# A nanobody at the edge of an ABM domain

Let's begin with a phenylalanine at the end of a helix, where several nanobody side chains converge. It belongs to our target, an ABM domain-containing protein from Actinomycetes. Every structure and effect here is predicted, with no binding measurements behind it.

The target: MSLTVVAECLAAPGYEDRLRTALEAMIEPSMEEPGCLSYRPYADLNQLGRMVIVEEWTDADALAAHFATAHFAHVEQVLSFVLAEPMTVRKLVAACVVGSPPHPGGEPTACVLVGLPPPRNMRRCAYLGKLMFSYSETSTRP

The starting nanobody: QVQLVESGGGLVQAEGSLRLSCLVSGDFSSSRSIGWYRQAPGKQREFVARISFEGETLYADSVRGRFTISKDNSKKTLYLQMGSLQPEDTAVYYCRLFLFDDYWGQGTQVTVSS

Modelled complex:
């Protein structure tokens, strides 16, 4: 089961470009990891210095391996200096429905991303552009 | 776990000096940045100074030129040398270490009398 990670960070005043550069530098080394499906930093157009990274990993072991890389250790050092506040990290998995009755090997008919541990407010996940941020959960590394 | 313990606060006259210490203990990477914050009565906590592992420093404008942040990595100790103290510097001073988790010390009181 794939794992979607949404990380948010806010640069301290004057460090907006250093944050951007640090996150841009993470893209290629992260995509070279065997278990990385995507690694996409985004800038918040409405809030200077806020960035969001949307990542997709094959499984939790792949994400754990990411935390052990040299490029992750380096970005941790940079972020610890340039951020205004702690990072927030949300881990999301697909919650899917299959046809009824289920078939052996049946395909899911609908999926949404849900936070870990599973939240009770599933309907808030359906907002356009907000699906990935519908639950405010903080987690440490698995 | 990470523990932060401040010491060195006290009462000092205006234009005086004081040195704060923060002992960092527990299971953490020593390569992270660490800093000082303060909270004056009736105000929100505010940034004072930060130092990176490599020694790069950042100061709030209100303390630049009067305060000096430093560290001793072998002693796992962060310092704040405060000079030219004014009554407006009266606050509880905290050391803070964060990235994913957010660790604060218990604080040490600094009172500057006029």
């Amino acid at each position: 089961m794939s794992l979607t990670v949404v990380a948010e960070c806010l640069a301290a005043p004057g460090y907006e470009d250093r944050l951007r550069t640090a996150l841009e530098a993470m893209i290629e080394p992260s995509m070279e990891e065997p278990g990385c499906l995507s690694y996409r930093p985004y800038a918040d157009l409405n809030q200077l210095g806020r960035m969001v990274i949307v990542e997709e990993w094959t499984d939790a072991d792949a994400l754990a391996a990411h935390f052990a890389t040299a490029h992750f250790a380096h970005v941790e050092q940079v972020l610890s200096f340039v951020l205004a506040e702690p990072m927030t990290v949300r881990k999301l998995v697909a919650a899917c429905v299959v046809g009824s009755p289920p078939h052996p090997g049946g395909e899911p008919t609908a999926c949404v991303l849900v936070g870990l541990p599973p939240p009770r407010n599933m309907r808030r996940c359906a907002y356009l552009g907000k699906l990935m941020f519908s639950y405010s959960e903080t987690s440490t590394r698995p | 776990q990470v523990q932060l313990v401040e010491s060195g606060g006290g009462l000092v006259q205006a234009e005086g000096s004081l040195r704060l210490s923060c002992l960092v203990s527990g299971d953490f990477s020593s390569s992270r940045s660490i800093g000082w914050y303060r909270q004056a009565p009736g105000k929100q906590r505010e940034f004072v100074a930060r130092i990176s592992f490599e020694g790069e420093t950042l100061y709030a404008d209100s303390v630049r030129g009067r305060f000096t942040i430093s560290k001793d990595n072998s002693k796992k100790t962060l310092y704040l040398q405060m000079g030219s103290l004014q009554p407006e510097d009266t606050a509880v001073y905290y050391c803070r270490l964060f990235l994913f988790d957010d660790y604060w010390g218990q604080g040490t009181q600094v009172t500057v009398s006029s």

Numbering is sequential along each chain. That phenylalanine is the target's Phe81, and the site continues along its helix and into the following loop. Every edit is to the binder.

## 1. Positions 31, 32 and 33

Bearing serine 31 to asparagine, arginine 32 to tyrosine and serine 33 to glycine, the binder is predicted to bind more strongly than the start. In CDR1, Tyr32 trades a salt bridge with the target's Glu76 for a hydrogen bond and packing. Asn31 still touches target Gln77. Gly33 gives up side-chain contacts but keeps the backbone hydrogen bond to target Ser80. The loop may fit the helix better, though we cannot credit any single edit. All three carry forward.

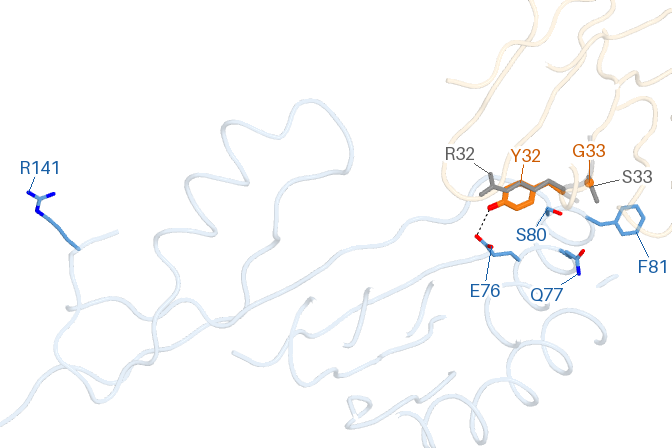
Serine 33 to glycine and arginine 32 to tyrosine, old side chains gray and new ones orange, with target Glu76, Ser80 and Phe81 in blue. The close-ups each come from a single predicted structure, whose polar contacts are dashed; the description keeps to bonds found in a majority of the models.

## 2. Positions 31, 98 and 99

With asparagine 31 to arginine, phenylalanine 98 to alanine and leucine 99 to valine, predicted binding appears greatly diminished. No reliable pose emerges. Phe98, in CDR3, normally covers the target loop from Leu83 to Pro86, and alanine is too small for that job. That makes it one suspect among the discarded edits.

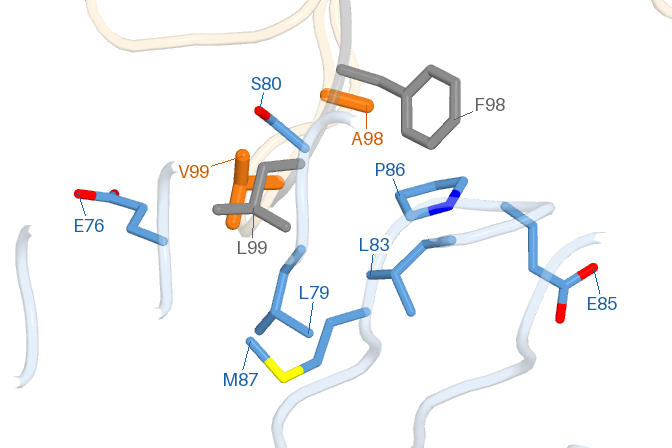
Leucine 99 to valine and phenylalanine 98 to alanine, with target Leu79, Leu83, Pro86 and Met87.

## 3. Positions 50, 98 and 99

Next we assess arginine 50 to tyrosine, phenylalanine 98 to asparagine and leucine 99 to valine; this mutant is predicted to bind far less strongly. Its placement is uncertain. It sacrifices both the ring at 98 and Arg50, which donates hydrogen bonds to the backbone of target Phe81 and Leu83. Either loss could matter.

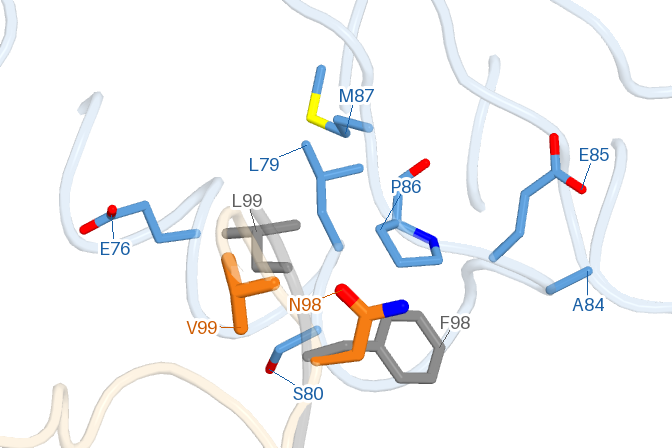
Phenylalanine 98 to asparagine and leucine 99 to valine, overlaid on the earlier pose, with target Ala84, Pro86 and Met87.

## 4. Position 96

Relative to the best design so far, arginine 96 to phenylalanine sharply weakens the modelled association. The mutant has no dependable pose. Arg96 only grazes target Ala84 and Pro86, so its contacts don't explain this. Perhaps it supports the shape of CDR3. We keep it.

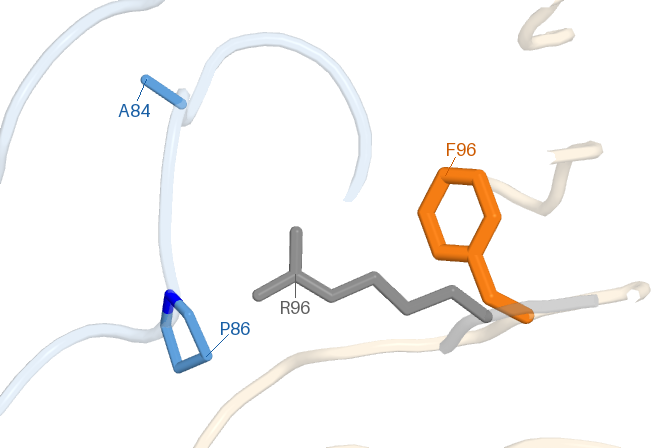
Arginine 96 to phenylalanine, with target Ala84 and Pro86.

## 5. Position 103

Tyrosine 103 to leucine is likely a setback. Neither side chain makes steady contact with the target, yet the pose shifts. The effect may be indirect, through the base of CDR3. Tyrosine stays.

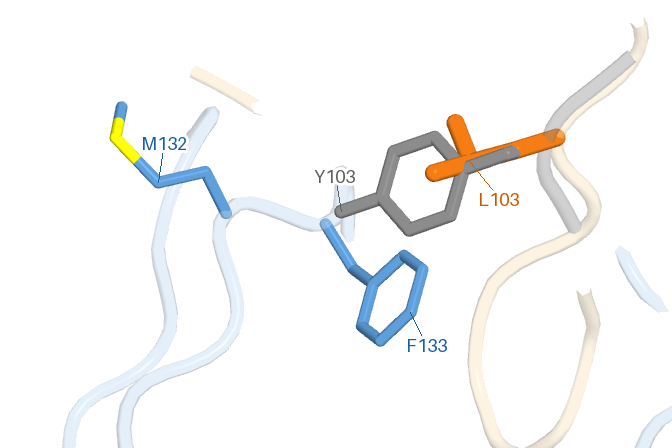
Tyrosine 103 to leucine, with the old binder overlaid on the new pose, and target Met132 and Phe133.

## 6. Positions 51, 98 and 102

Under isoleucine 51 to leucine, phenylalanine 98 to tyrosine and aspartate 102 to arginine, computed binding is severely impaired. We get no trustworthy pose. Ile51 only brushes target Phe81, while Phe98 and Asp102 both rest on target Pro86. An added hydroxyl or a reversed charge could disturb that patch. None is kept.

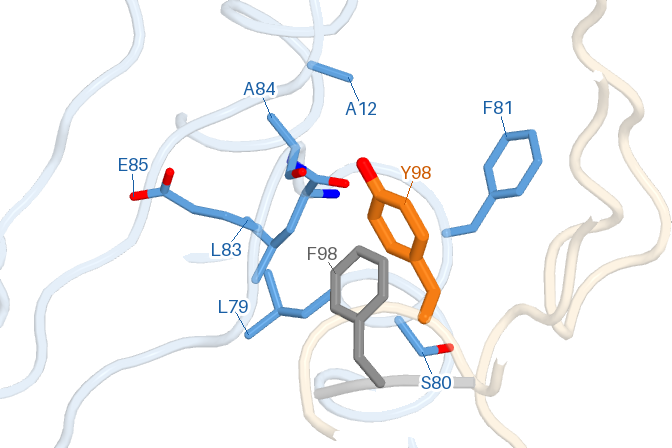
Phenylalanine 98 to tyrosine, overlaid on the earlier pose, with target Leu83, Ala84 and Glu85.

## 7. Position 58

Bearing leucine 58 to methionine, the binder is expected to bind more strongly. This CDR2 side chain keeps its contacts with target Tyr15 and Phe81 and now reaches Ala12. Methionine is longer and more flexible, which plausibly fills this nonpolar corner better. It joins the best design so far.

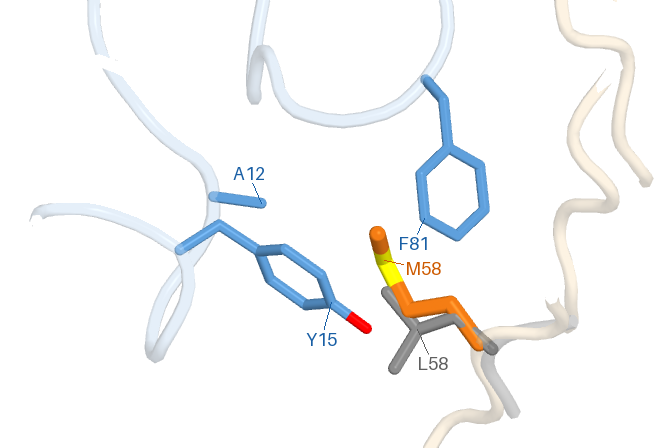
Leucine 58 to methionine, with target Ala12, Tyr15 and Phe81.

## 8. Positions 29, 31 and 54

In the presence of serine 29 to leucine, asparagine 31 to threonine and glutamate 54 to aspartate, predicted binding appears about the same. The pose shifts, and Thr31 makes a backbone hydrogen bond to target Gln77. The shorter Asp54 loses a faint contact with that residue, and position 29 still has no steady partner. We leave these edits behind.

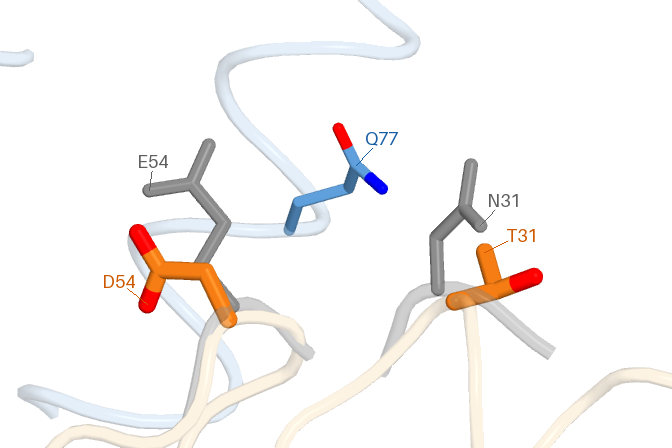
Asparagine 31 to threonine and glutamate 54 to aspartate, with target Gln77.

## 9. Position 99

Now we assess leucine 99 to valine alone; the mutant is predicted to bind about as strongly as the best design so far. Valine keeps the backbone hydrogen bond with target Met87 and touches Leu79 and Ser80, but no longer packs against Glu76 or Met87. The binder's Phe53 also leaves target Gln77. Leucine stays, but valine by itself seems unlikely to explain mutants 2 and 3.

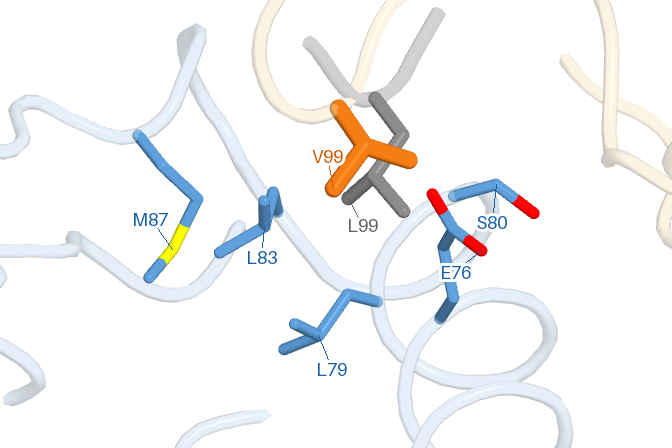
Leucine 99 to valine, with target Leu79, Ser80 and Met87.

## 10. Positions 32, 99 and 101

Together, tyrosine 32 to threonine, leucine 99 to arginine and aspartate 101 to tyrosine greatly weaken the modelled association. Arg99 forms a salt bridge with target Glu76, but loses leucine's packing and backbone bond. Thr32 only skims target Ser80, and Tyr101 grazes target Met122 instead of Ser139 and Arg141. The pose shifts, and binder Phe98 leaves target Ala84. The new charge pair apparently cannot cover these losses, and we drop the set.

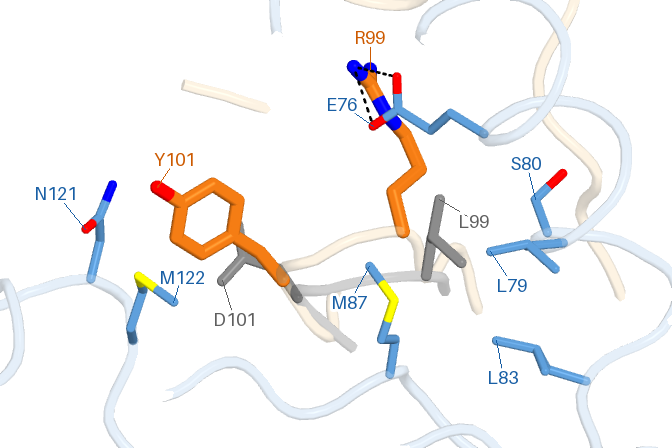
Leucine 99 to arginine and aspartate 101 to tyrosine, with target Glu76, Met87 and Met122.

## 11. Position 31

Asparagine 31 to threonine is likely a wash. Both small polar side chains lie against target Gln77, so they seem interchangeable here. Asparagine stays.

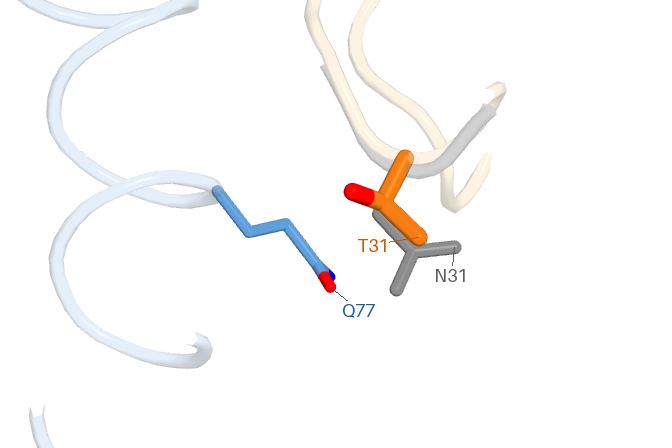
Asparagine 31 to threonine, with target Gln77.

## 12. Positions 33, 56 and 57

Under glycine 33 to lysine, glutamate 56 to leucine and threonine 57 to alanine, computed binding is badly impaired. The pose cannot be settled. Lysine may be too bulky where the binder's backbone meets target Ser80, and leucine cannot replace Glu56's salt bridge with target Arg18. Thr57 has only faint contacts to lose. We keep none.

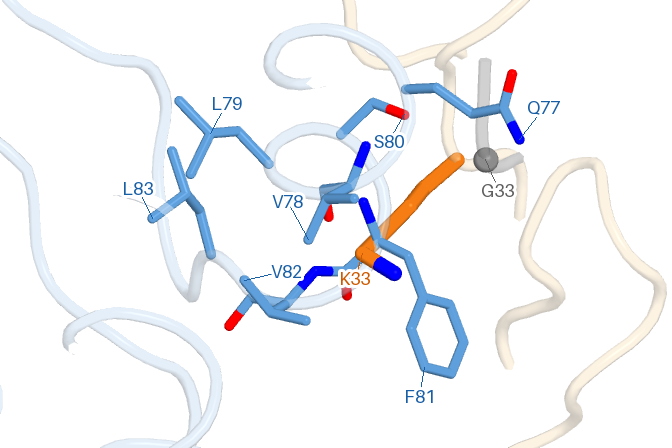
Glycine 33 to lysine, overlaid on the earlier pose, with target Ser80 and Phe81.

## 13. Positions 29, 97 and 99

Bearing serine 29 to leucine, leucine 97 to histidine and leucine 99 to valine, the binder is predicted to bind more strongly. Leu29 has no steady contact, His97 brushes target Ser80, and Val99 keeps the backbone bond with target Met87 while losing packing there. Binder Asn31 swaps packing on target Gln77 for a backbone hydrogen bond. Binder Tyr32 now packs on Gln77 and loses its hydrogen bond to target Glu76.

Leu29 and Val99 have each appeared without a gain, so His97 or the combination may be reseating the loops. All three carry forward.

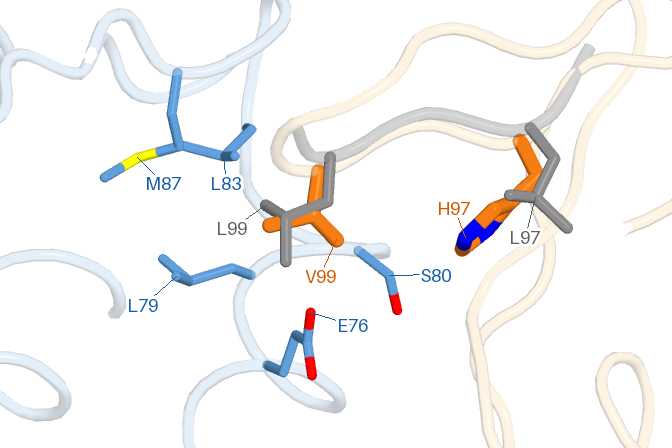
Leucine 99 to valine and leucine 97 to histidine, with target Leu79, Ser80 and Met87.

## 14. Positions 32, 52 and 100

With tyrosine 32 to phenylalanine, serine 52 to glutamine and phenylalanine 100 to serine, predicted binding appears much diminished. No credible pose remains. Serine cannot cover target Phe72, Met87 and Val89 as Phe100 does. Glutamine might also crowd target Phe81, and position 32 loses its hydroxyl, so the cause is unresolved. We discard them.

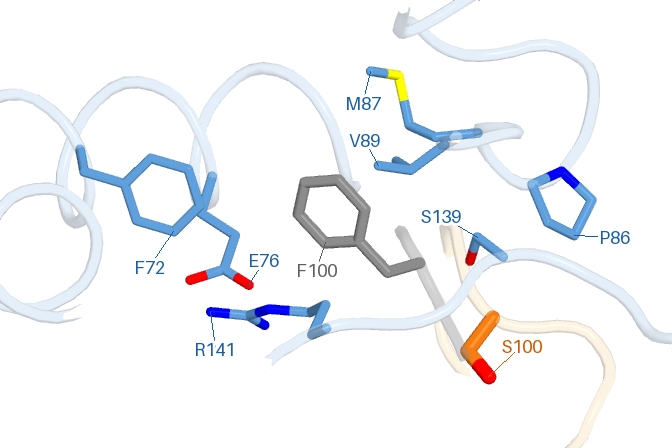
Phenylalanine 100 to serine, overlaid on the earlier pose, with target Phe72, Met87 and Val89.

## 15. Position 100

Here we assess phenylalanine 100 to methionine; the mutant is predicted to bind about as strongly as the best design so far. Methionine covers target Phe72, Met87 and Val89, gaining Phe67 and losing Arg141, while binder Val99 regains packing on Met87. Nonpolar bulk seems to matter more than a ring. Phenylalanine stays.

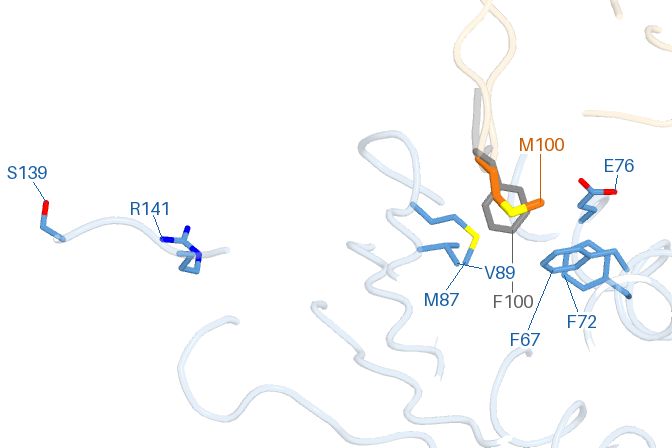
Phenylalanine 100 to methionine, with target Phe67, Phe72, Met87 and Val89.

## What this target wants

The overall best is mutant 13, which also carries the edits from mutants 1 and 7. It is predicted to bind far better than the start, with a confidently modelled interface.

Its sequence: QVQLVESGGGLVQAEGSLRLSCLVSGDFLSNYGIGWYRQAPGKQREFVARISFEGETMYADSVRGRFTISKDNSKKTLYLQMGSLQPEDTAVYYCRHFVFDDYWGQGTQVTVSS

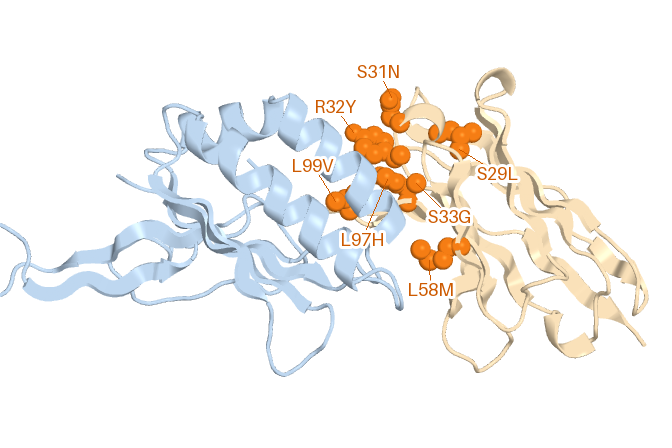
The final complex, target pale blue and binder pale orange, with side chains that differ from the start as orange spheres.

Around the target's Phe81, the predictions favor binder Arg50 bonding to the backbone, a small Ser52, Glu56 paired with target Arg18, and methionine at 58. Along the helix, they favor a small polar residue at 31, tyrosine at 32 and glycine at 33.

In CDR3, they favor phenylalanine at 98 over the target loop, valine or leucine at 99 with its backbone bonded to target Met87, and phenylalanine or methionine at 100. Of these preferences, only those at 31, 58, 99 and 100 are tested singly.

The predictions argue against replacing Arg96 with phenylalanine or Tyr103 with leucine, despite their slight or absent contacts. More tentatively, they warn against bulk at 33, shrinking 98 or 100, and trading packing at 99 for a salt bridge.